# Fitting a minibinder to a YfiR family protein

A phenylalanine on one of the target's helices sits in the middle of this binding site, with small nonpolar residues beside it and lysines and arginines around the rim. The target is a YfiR family protein from Litorivivens sp., possibly a single domain of it, and the binder is a helical miniprotein of 70 residues. All structures and binding outcomes here were computed, and none was measured.

Target sequence: MFKRRRMLGVLVVLLLAGQPAHSEDMVIGVKAAFLYNFTKFIQWPAVSFDADSDSLNLCVTADLQDANVVRQVVRGKSTQNRAIDFYYVTDRRALAQCHLWYVSKEAAQRNPDWFDEARQYPLVVVGEGDRFIDENGMIGLMIVDGRIRFAVNERRASTSSIHISSKLLSLAQRVVR

Starting binder: MDEIREIVKKLMERIVDEFLKNNSKESFLDVIAIIEESDPYIDDEFFFDLLSELGEKVKKYYERIRREKQ

This is the structural model for those sequences.
């Protein structure tokens, strides 16, 4: 398979670009890159997929502007030989089709009962804050000393039959076992 | 190995600084793509450190601009 990409358009884009981005748009874009790259270190149980060619469903519950940034970052990408499909999720029952679910701090606060729903599926639950992994999910994104870091609840992942690679665990700010 | 990592890190810092100087969402997405294209050639710790540093630079840049607009 091709490992090289051509960078043909980068210089042209730099010459044409001139408008400041909103800070939330750019920070959520880096978080989206973390979400995509986490998938490379996660193994779902076989029952999560009907076929080897099935997509990996990346689901987002957040405001629409942030959800659109995540969609743009993951568009056209693949992980573990699966195309990534993006879903903007506003109904907790849609979580049944998801493999990774990012939920914003605000959406998590408004929808605490969705985490009980998520526990019924082999679904990687990613949210905001170090304490997110203590009560709600498996991965929490946070800022430590100005840098984006993450924490992992490996025990919570195991209860959902999700295996998180020891390589990813070794990079986490905190791990609950 | 540490010398190669330091050279790559300094090069990526310069690329990120140039992209942020142009203040463009498209440039930011291109930096992410460059970092991700490097993934098969660098170890996982270094890769996530680059992403973390990008987030830090983006955050600091916008905090500085907001203060200077006062």
């Amino acid at each position: 398979m091709f490992k090289r990409r051509r960078m043909l358009g980068v210089l042209v884009v730099l010459l044409l670009a001139g408008q400041p981005a909103h800070s939330e748009d750019m920070v959520i874009g880096v978080k989206a890159a973390f979400l995509y790259n986490f998938t490379k270190f996660i193994q779902w149980p076989a029952v999560s997929f009907d076929a080897d060619s099935d997509s990996l469903n990346l689901c987002v519950t957040a405001d629409l502007q942030d959800a659109n940034v995540v969609r743009q970052v993951v568009r056209g990408k693949s992980t573990q030989n699966r195309a990534i499909d993006f879903y903007y999720v506003t109904d907790r029952r849609a979580l049944a089709q998801c493999h990774l679910w990012y939920v914003s701090k605000e959406a998590a606060q408004r929808n605490p009962d969705w985490f009980d729903e998520a526990r019924q599926y082999p679904l990687v639950v990613v949210g905001e804050g170090d304490r997110f992994i203590d009560e709600n999910g498996m991965i929490g994104l946070m800022i430590v000393d100005g840098r984006i870091r993450f924490a992992v609840n490996e025990r919570r992942a195991s209860t959902s039959s999700i295996h998180i690679s020891s390589k990813l665990l070794s990079l986490a700010q905190r791990v609950v076992r | 190995m540490d010398e190669i990592r330091e050279i790559v890190k300094k090069l990526m810092e310069r690329i990120v600084d140039e992209f942020l100087k142009n203040n463009s969402k498209e440039s930011f997405l291109d930096v992410i793509a460059i970092i991700e294209e490097s993934d098969p050639y660098i170890d996982d710790e270094f890769f996530f450190d680059l992403l973390s540093e990008l987030g830090e630079k983006v955050k600091k840049y916008y905090e500085r601009i907001r203060r200077e607009k006062q």

That phenylalanine is target F34. In the starting model, the binder's third helix lay across it, while the second helix reached target M26, A33 and V73. The starting design served as the first lead, and each trial mutated the current lead. Mutations always refer to the binder.

## Trial 1: S24K/E36I

Binder S24, in a loop, grazed target M26. E36, on helix 2, rested against target Y36 and formed a salt bridge with target K77. Predicted affinity was lower, and the variant had no reliable pose. Isoleucine cannot pair with a lysine's charge, so the missing bridge is a plausible cause, though S24K may have contributed.

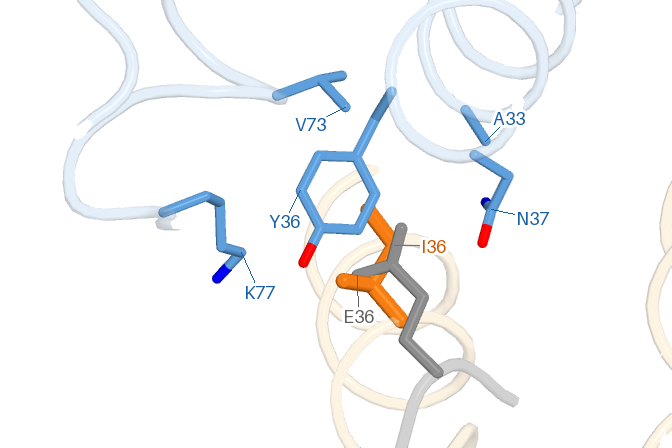
E36I near target Y36, N37 and K77, with the old side chain in gray, the new one in orange and target residues in blue. In every panel, a dashed line is a polar contact in that particular model; the text goes by what most predictions agree on, which may be fewer bonds.

## Trial 2: F48L/L51G

Both positions lie on helix 3. Binder F48 nestled among target F34, N37, F38, F41, L168 and L171, and L51 covered target A33 and F34. The modelled interface deteriorated sharply, leaving no dependable placement for the binder. Shrinking both side chains probably left a hydrophobic patch underfilled, and glycine also tends to weaken a helix.

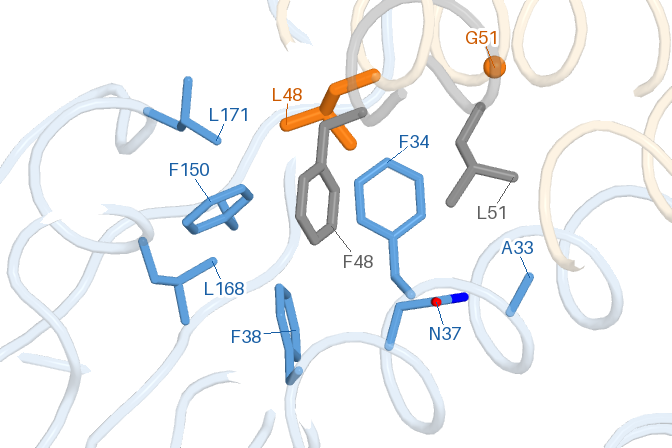
F48L/L51G overlaid on the earlier design's pose, near target A33, F34, F38, L168 and L171.

## Trial 3: D39V/L51N

Binder D39, in the loop before helix 3, formed a salt bridge with target K40, while L51 lay against target A33 and F34. This pair lowered predicted affinity, and the docking became uncertain. Valine removes the charge, and asparagine brings a polar amide to a nonpolar surface; either could have been costly.

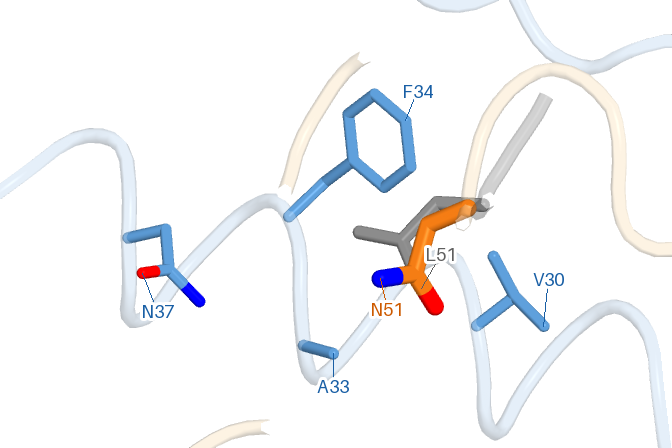
L51N beside target V30, A33, F34 and N37.

## Trial 4: L20I/I34L

Neither binder L20 on helix 1 nor I34 on helix 2 had a persistent contact with the target. Predicted affinity was essentially unchanged, and the lead stayed as it was. The replacements also made no lasting contact. Exchanging leucine and isoleucine preserves size and hydrophobicity, which probably explains the tolerance.

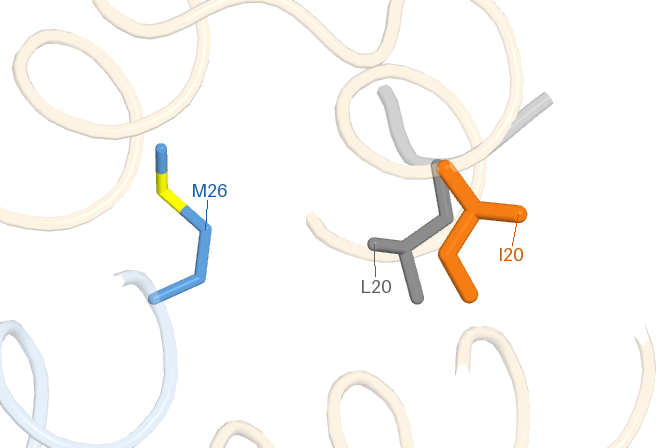
L20I, shown with target M26.

## Trial 5: L51V/V58S

Along helix 3, binder L51 met target A33 and F34, and V58 met target M26. The modelled interface deteriorated, with no well-defined binding arrangement. Valine has less reach than leucine, and serine is smaller and more polar than valine, so two nonpolar contacts may have weakened together.

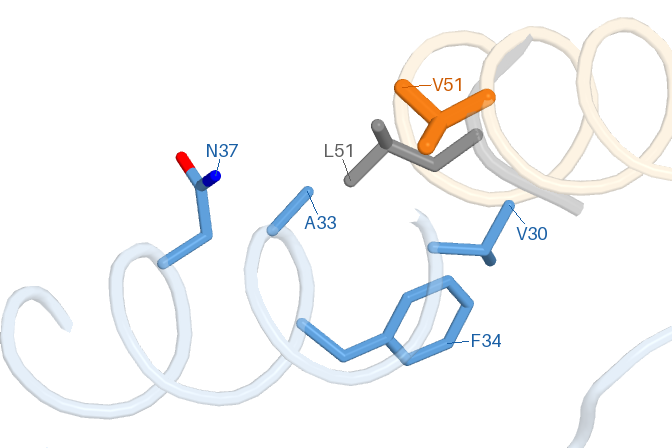
L51V next to target V30, A33, F34 and N37.

## Trial 6: F48R/S52M

Binder F48 occupied the pocket beside target F34, and S52, one turn along, hydrogen-bonded to the backbone of target I148. Predicted affinity was much lower, and no convincing complex emerged. Arginine would put a charge among aromatic rings and leucines, while methionine lacks serine's hydroxyl. Both look unsuitable, but their effects cannot be separated.

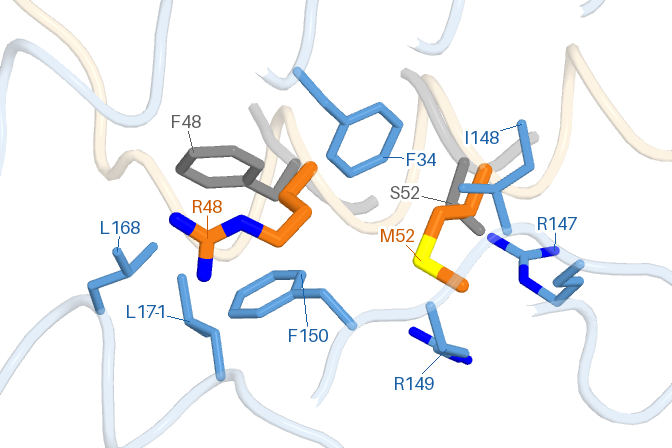
F48R/S52M laid onto the earlier design's pose, with target F34, I148, R149, L168 and L171.

## Trial 7: F19W/E36Y

Binder F19 on helix 1 had no steady partner on the target, whereas E36 touched target Y36 and paired with K77. The modelled interface deteriorated badly, and the binder's position was unresolved. As in trial 1, the acid facing target K77 was gone. The bulky tryptophan may also have disturbed the binder's own packing.

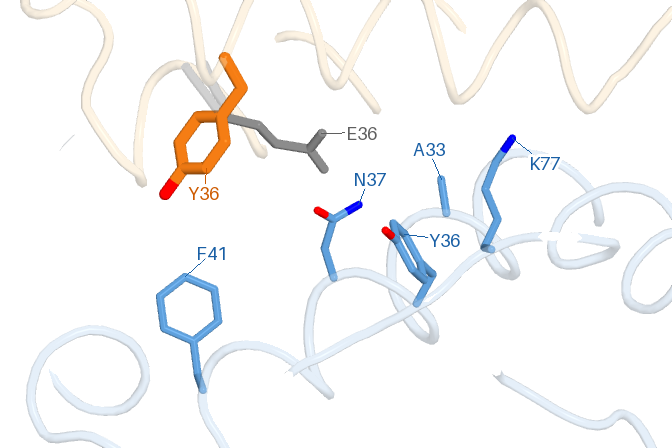
E36Y among target Y36, N37, F41 and K77.

## Trial 8: D44G/G55Y

At the start of helix 3, binder D44 touched target F41 and formed a salt bridge with K167. Farther along, G55 only brushed target V30 and I148. Predicted affinity was much higher, and the variant became the current lead.

The new Y55 packed against target V27, V30, I143 and I148, apparently filling hydrophobic space that glycine had left empty. G44 merely skimmed target L171, but the neighbouring binder loop made new contacts: P40 with target K40 and F41, and Y41 with target F41. Glycine's flexibility may have let that loop settle. The gain came despite the loss of the D44 and D39 salt bridges and of binder E56's packing against target G146 and R147. Neither mutation was tested alone, so the credit belongs to the pair.

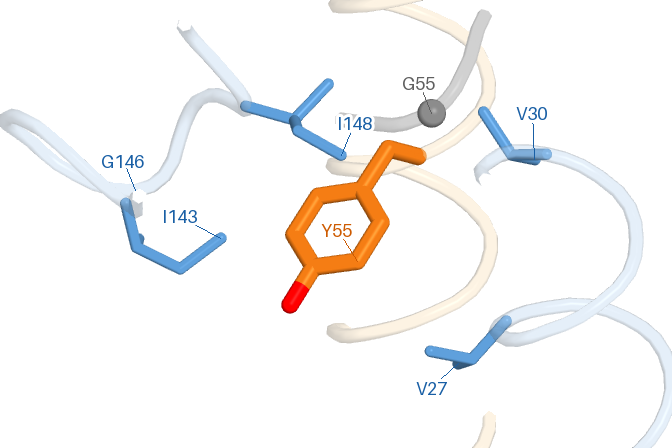
G55Y with target V27, V30, I143 and I148.

## Trial 9: E26A/I34D

On helix 2, binder E26 lightly touched target A17 and G18, and I34 had no stable target contact. Predicted affinity fell far below the lead's, with no trustworthy pose. Such sparse contacts do not explain the loss. Aspartate at 34, where leucine had been tolerated, may have destabilized the binder itself.

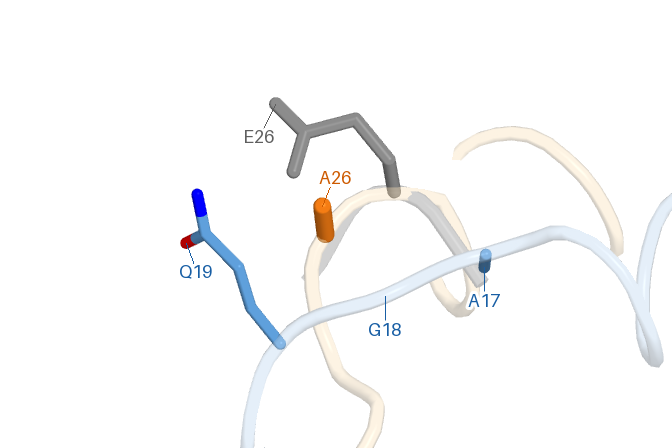
E26A near target A17, G18 and Q19.

## Trial 10: S27A/P40A

Binder S27 on helix 2 made no consistent contact, while the loop residue P40 now rested on target K40 and F41. The modelled interface deteriorated severely, and the docking was unreliable. Proline offers both a packing surface and a constrained backbone, so alanine may have loosened the loop. An effect of S27A cannot be excluded.

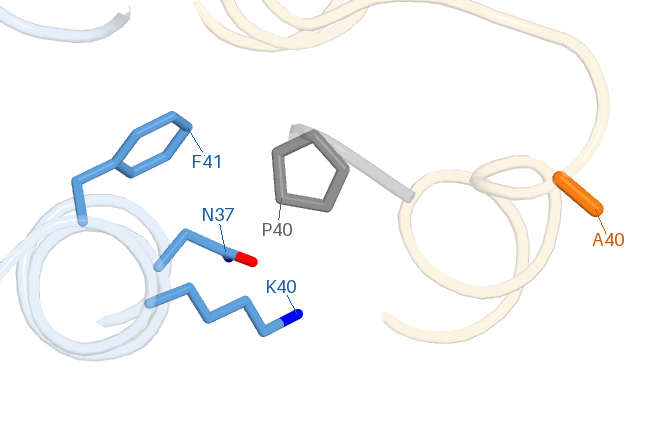
P40A superimposed on the earlier design's pose, beside target N37, K40 and F41.

## Trial 11: K25L/F28L

Early in helix 2, binder K25 touched target A21 and shared a backbone hydrogen bond with Q19. Binder F28 lay against target M26, G29 and V30. The modelled interface improved, making this the current lead, with the mutations of trial 8 retained.

L25 now packed against target Q72, and L28 kept target M26 and G29 while giving up V30. Leucines may fit this stretch more comfortably than a long charged chain and a rigid ring, although the contacts do not show which change mattered.

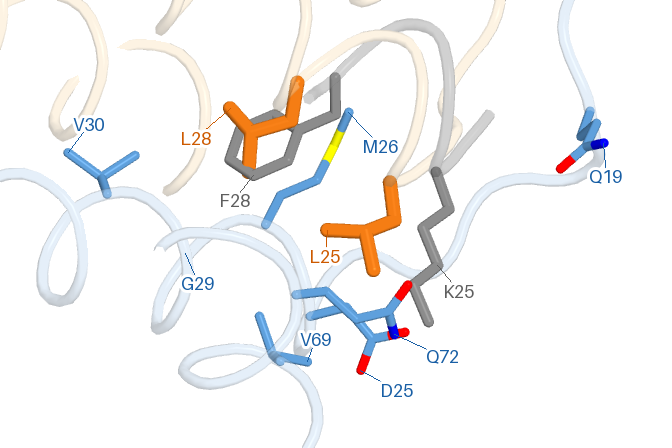
K25L/F28L with target Q19, M26, G29, V30 and Q72.

## Trial 12: F48M/V58I

Binder F48 still filled the pocket around target F34, F38 and L171, and V58 touched target M26 and V27. Predicted affinity dropped steeply, and the complex could not be modelled with confidence. Both replacements are hydrophobic, which suggests that shape matters too. Flexible methionine may be a poor substitute for a flat ring, or isoleucine may have crowded position 58.

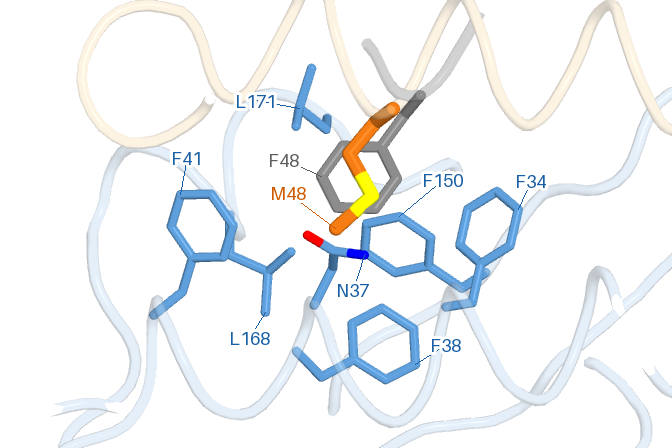
F48M surrounded by target F34, F38, F41, L168 and L171.

## Trial 13: L29E/I34A

Binder L29 on helix 2 contacted target Q72 and V73, while I34 had no regular partner there. The result was a large deterioration of the modelled interface.

E29 touched and hydrogen-bonded to target Q72 but lost V73, and A34 made no steady contact. The pose shifted: binder E45 and E56 gained packing on target L171 and R147, respectively, while the P40 and Y41 packing was lost. A new hydrogen bond evidently did not compensate. Alanine at 34 may also have weakened the binder's fold.

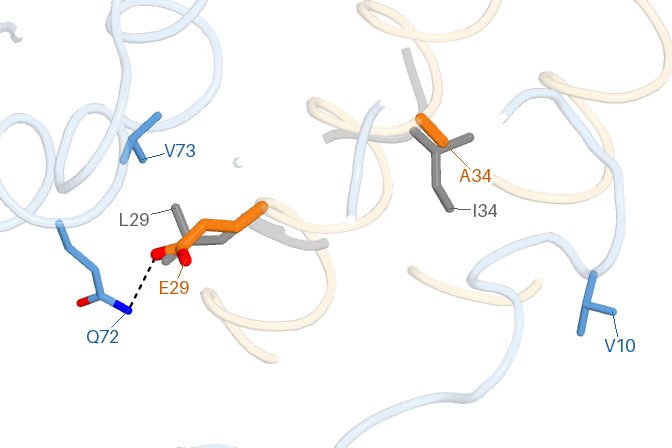
L29E/I34A, shown with target V10, Q72 and V73.

## Trial 14: I32E/Y62F

Binder I32 on helix 2 sat against target A33 and V73, and Y62 on helix 3 against target S23 and E24. Predicted affinity was far lower, with no settled binding mode. Burying glutamate against alanine and valine is the likelier problem, though removing the tyrosine hydroxyl near polar residues could also have hurt.

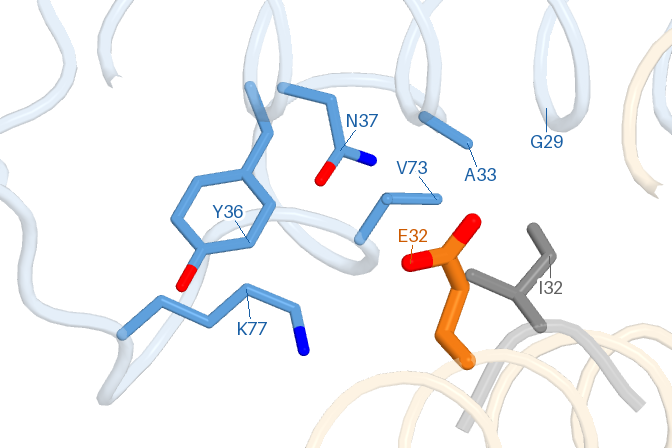
I32E near target G29, A33, Y36 and V73.

## Trial 15: N23Y/L51M

The binder's loop residue N23 had glancing contacts with target Q19, P20 and M26, and L51 covered target A33 and F34. The modelled interface deteriorated.

Y23 packed on target M26, while M51 kept F34 but traded A33 for V30. The binder moved, gaining some contacts but losing those of L25 with target Q72 and of P40 with target K40 and F41. Either new side chain could have nudged it out of its earlier fit.

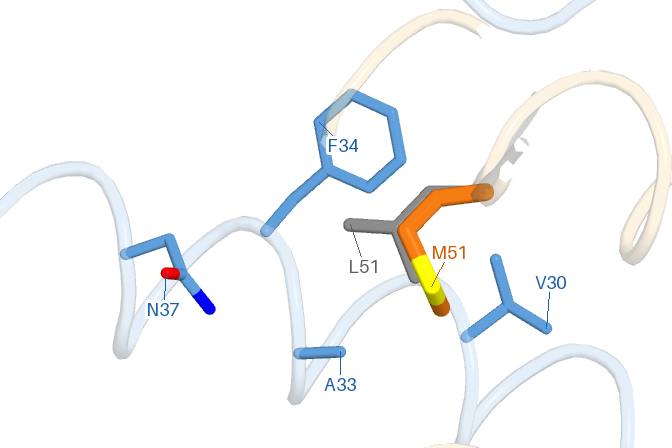
L51M alongside target V30, A33, F34 and N37.

## Trial 16: V8I/E53Y

Binder V8 on helix 1 had no lasting target contact, and E53 on helix 3 only grazed target R147. Predicted affinity was higher, and both mutations were carried into the current lead.

I8 still made no steady contact, and Y53 remained at the fringe of target R147, so the contacts do not account for the gain. Better packing or helix stability within the binder is one possibility.

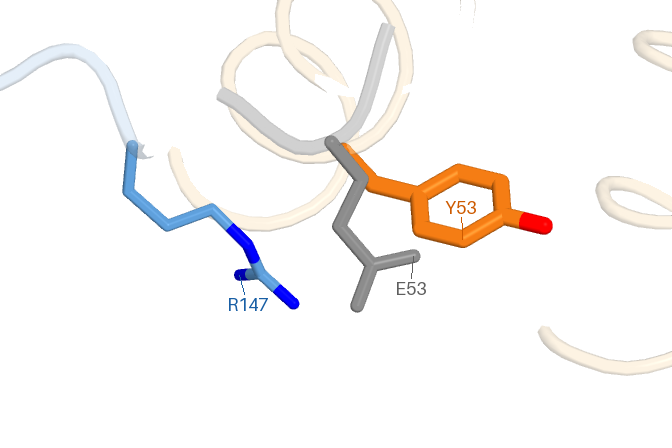
E53Y beside target R147.

## Trial 17: P40V/S52D

Binder P40 leaned on target K40 and F41, while S52 hydrogen-bonded to target R149 and the backbone of I148. The modelled interface deteriorated greatly, and no credible pose remained. Despite the nearby arginines, aspartate may fit poorly here, since it is larger than serine and cannot normally donate a hydrogen bond. Valine also removes proline's constraint on the loop.

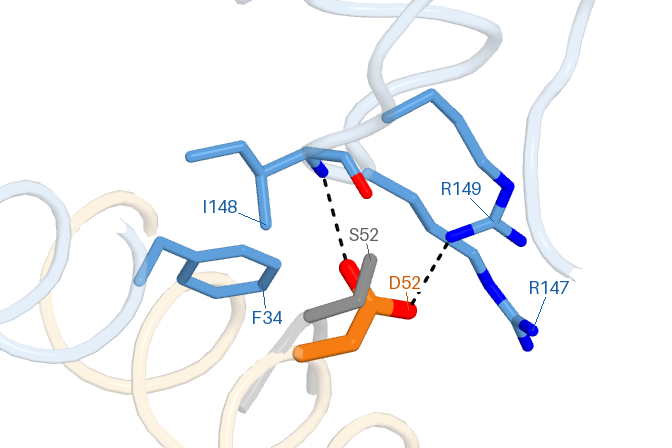
S52D with target F34, R147, I148 and R149.

## Trial 18: P40V/F48Y

Binder P40 contacted target K40 and F41, and F48 sat in the pocket lined by target F34, F38 and L168. Predicted affinity was again much lower, and the binder's placement was uncertain. The pocket may lack room or a partner for tyrosine's hydroxyl. However, P40V was also present in trial 17 and could explain the loss by itself.

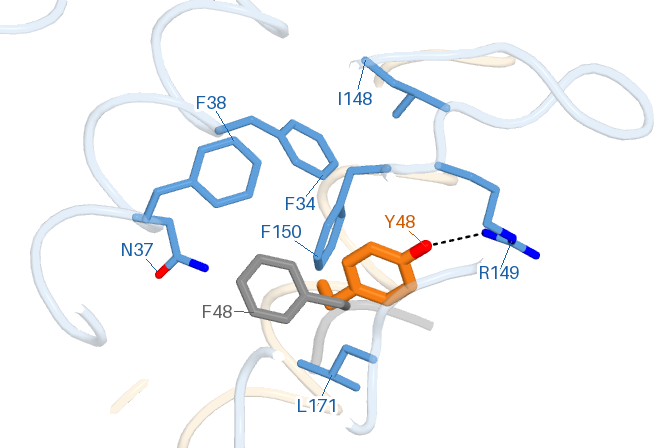
F48Y among target F34, N37, F38, I148 and L171.

## The final design

The best design came from trial 16 and carried V8I/K25L/F28L/D44G/E53Y/G55Y. Its predicted affinity was much higher than the starting binder's, and its interface was modelled with confidence.

Final binder: MDEIREIIKKLMERIVDEFLKNNSLESLLDVIAIIEESDPYIDGEFFFDLLSYLYEKVKKYYERIRREKQ

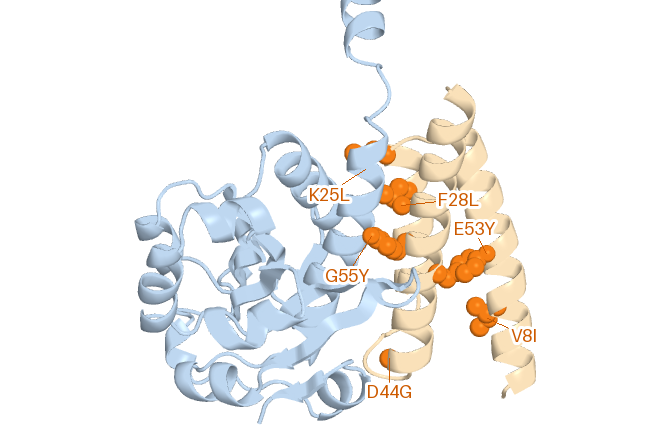
The whole final complex, with the target in pale blue, the binder in pale orange and side chains that differ from the start as orange spheres.

## What this target wants from a binder

The predictions favor a hydrophobic face along helix 3. Binder F48 fills the pocket formed by target F34, F38, F41, L168 and L171, L51 covers target A33 and F34, and Y55 reaches target V27, V30, I143 and I148. Every variant that replaced F48 or L51 lost predicted affinity, even with a similar side chain, although each carried a second mutation.

On helix 2, the models favor aliphatic residues at 25, 28, 29 and 32, facing target M26, G29, A33, Q72 and V73. In the following loop they favor proline at 40, with binder Y41 against target F41 and glycine at 44 just beyond.

Around this core, the preferred design keeps an acid at 36 for target K77, acids at 49 and 56 for target R147, and a small hydroxyl at 52 for target R149 and the I148 backbone. Not every salt bridge appears essential, since those of binder D39 and D44 disappeared as predicted affinity rose.

The predictions argue against charged or polar groups on the nonpolar face, smaller side chains at 48 and 51, and replacing P40. They also suggest keeping a sizeable aliphatic residue at binder position 34, which may support the fold without steadily touching the target.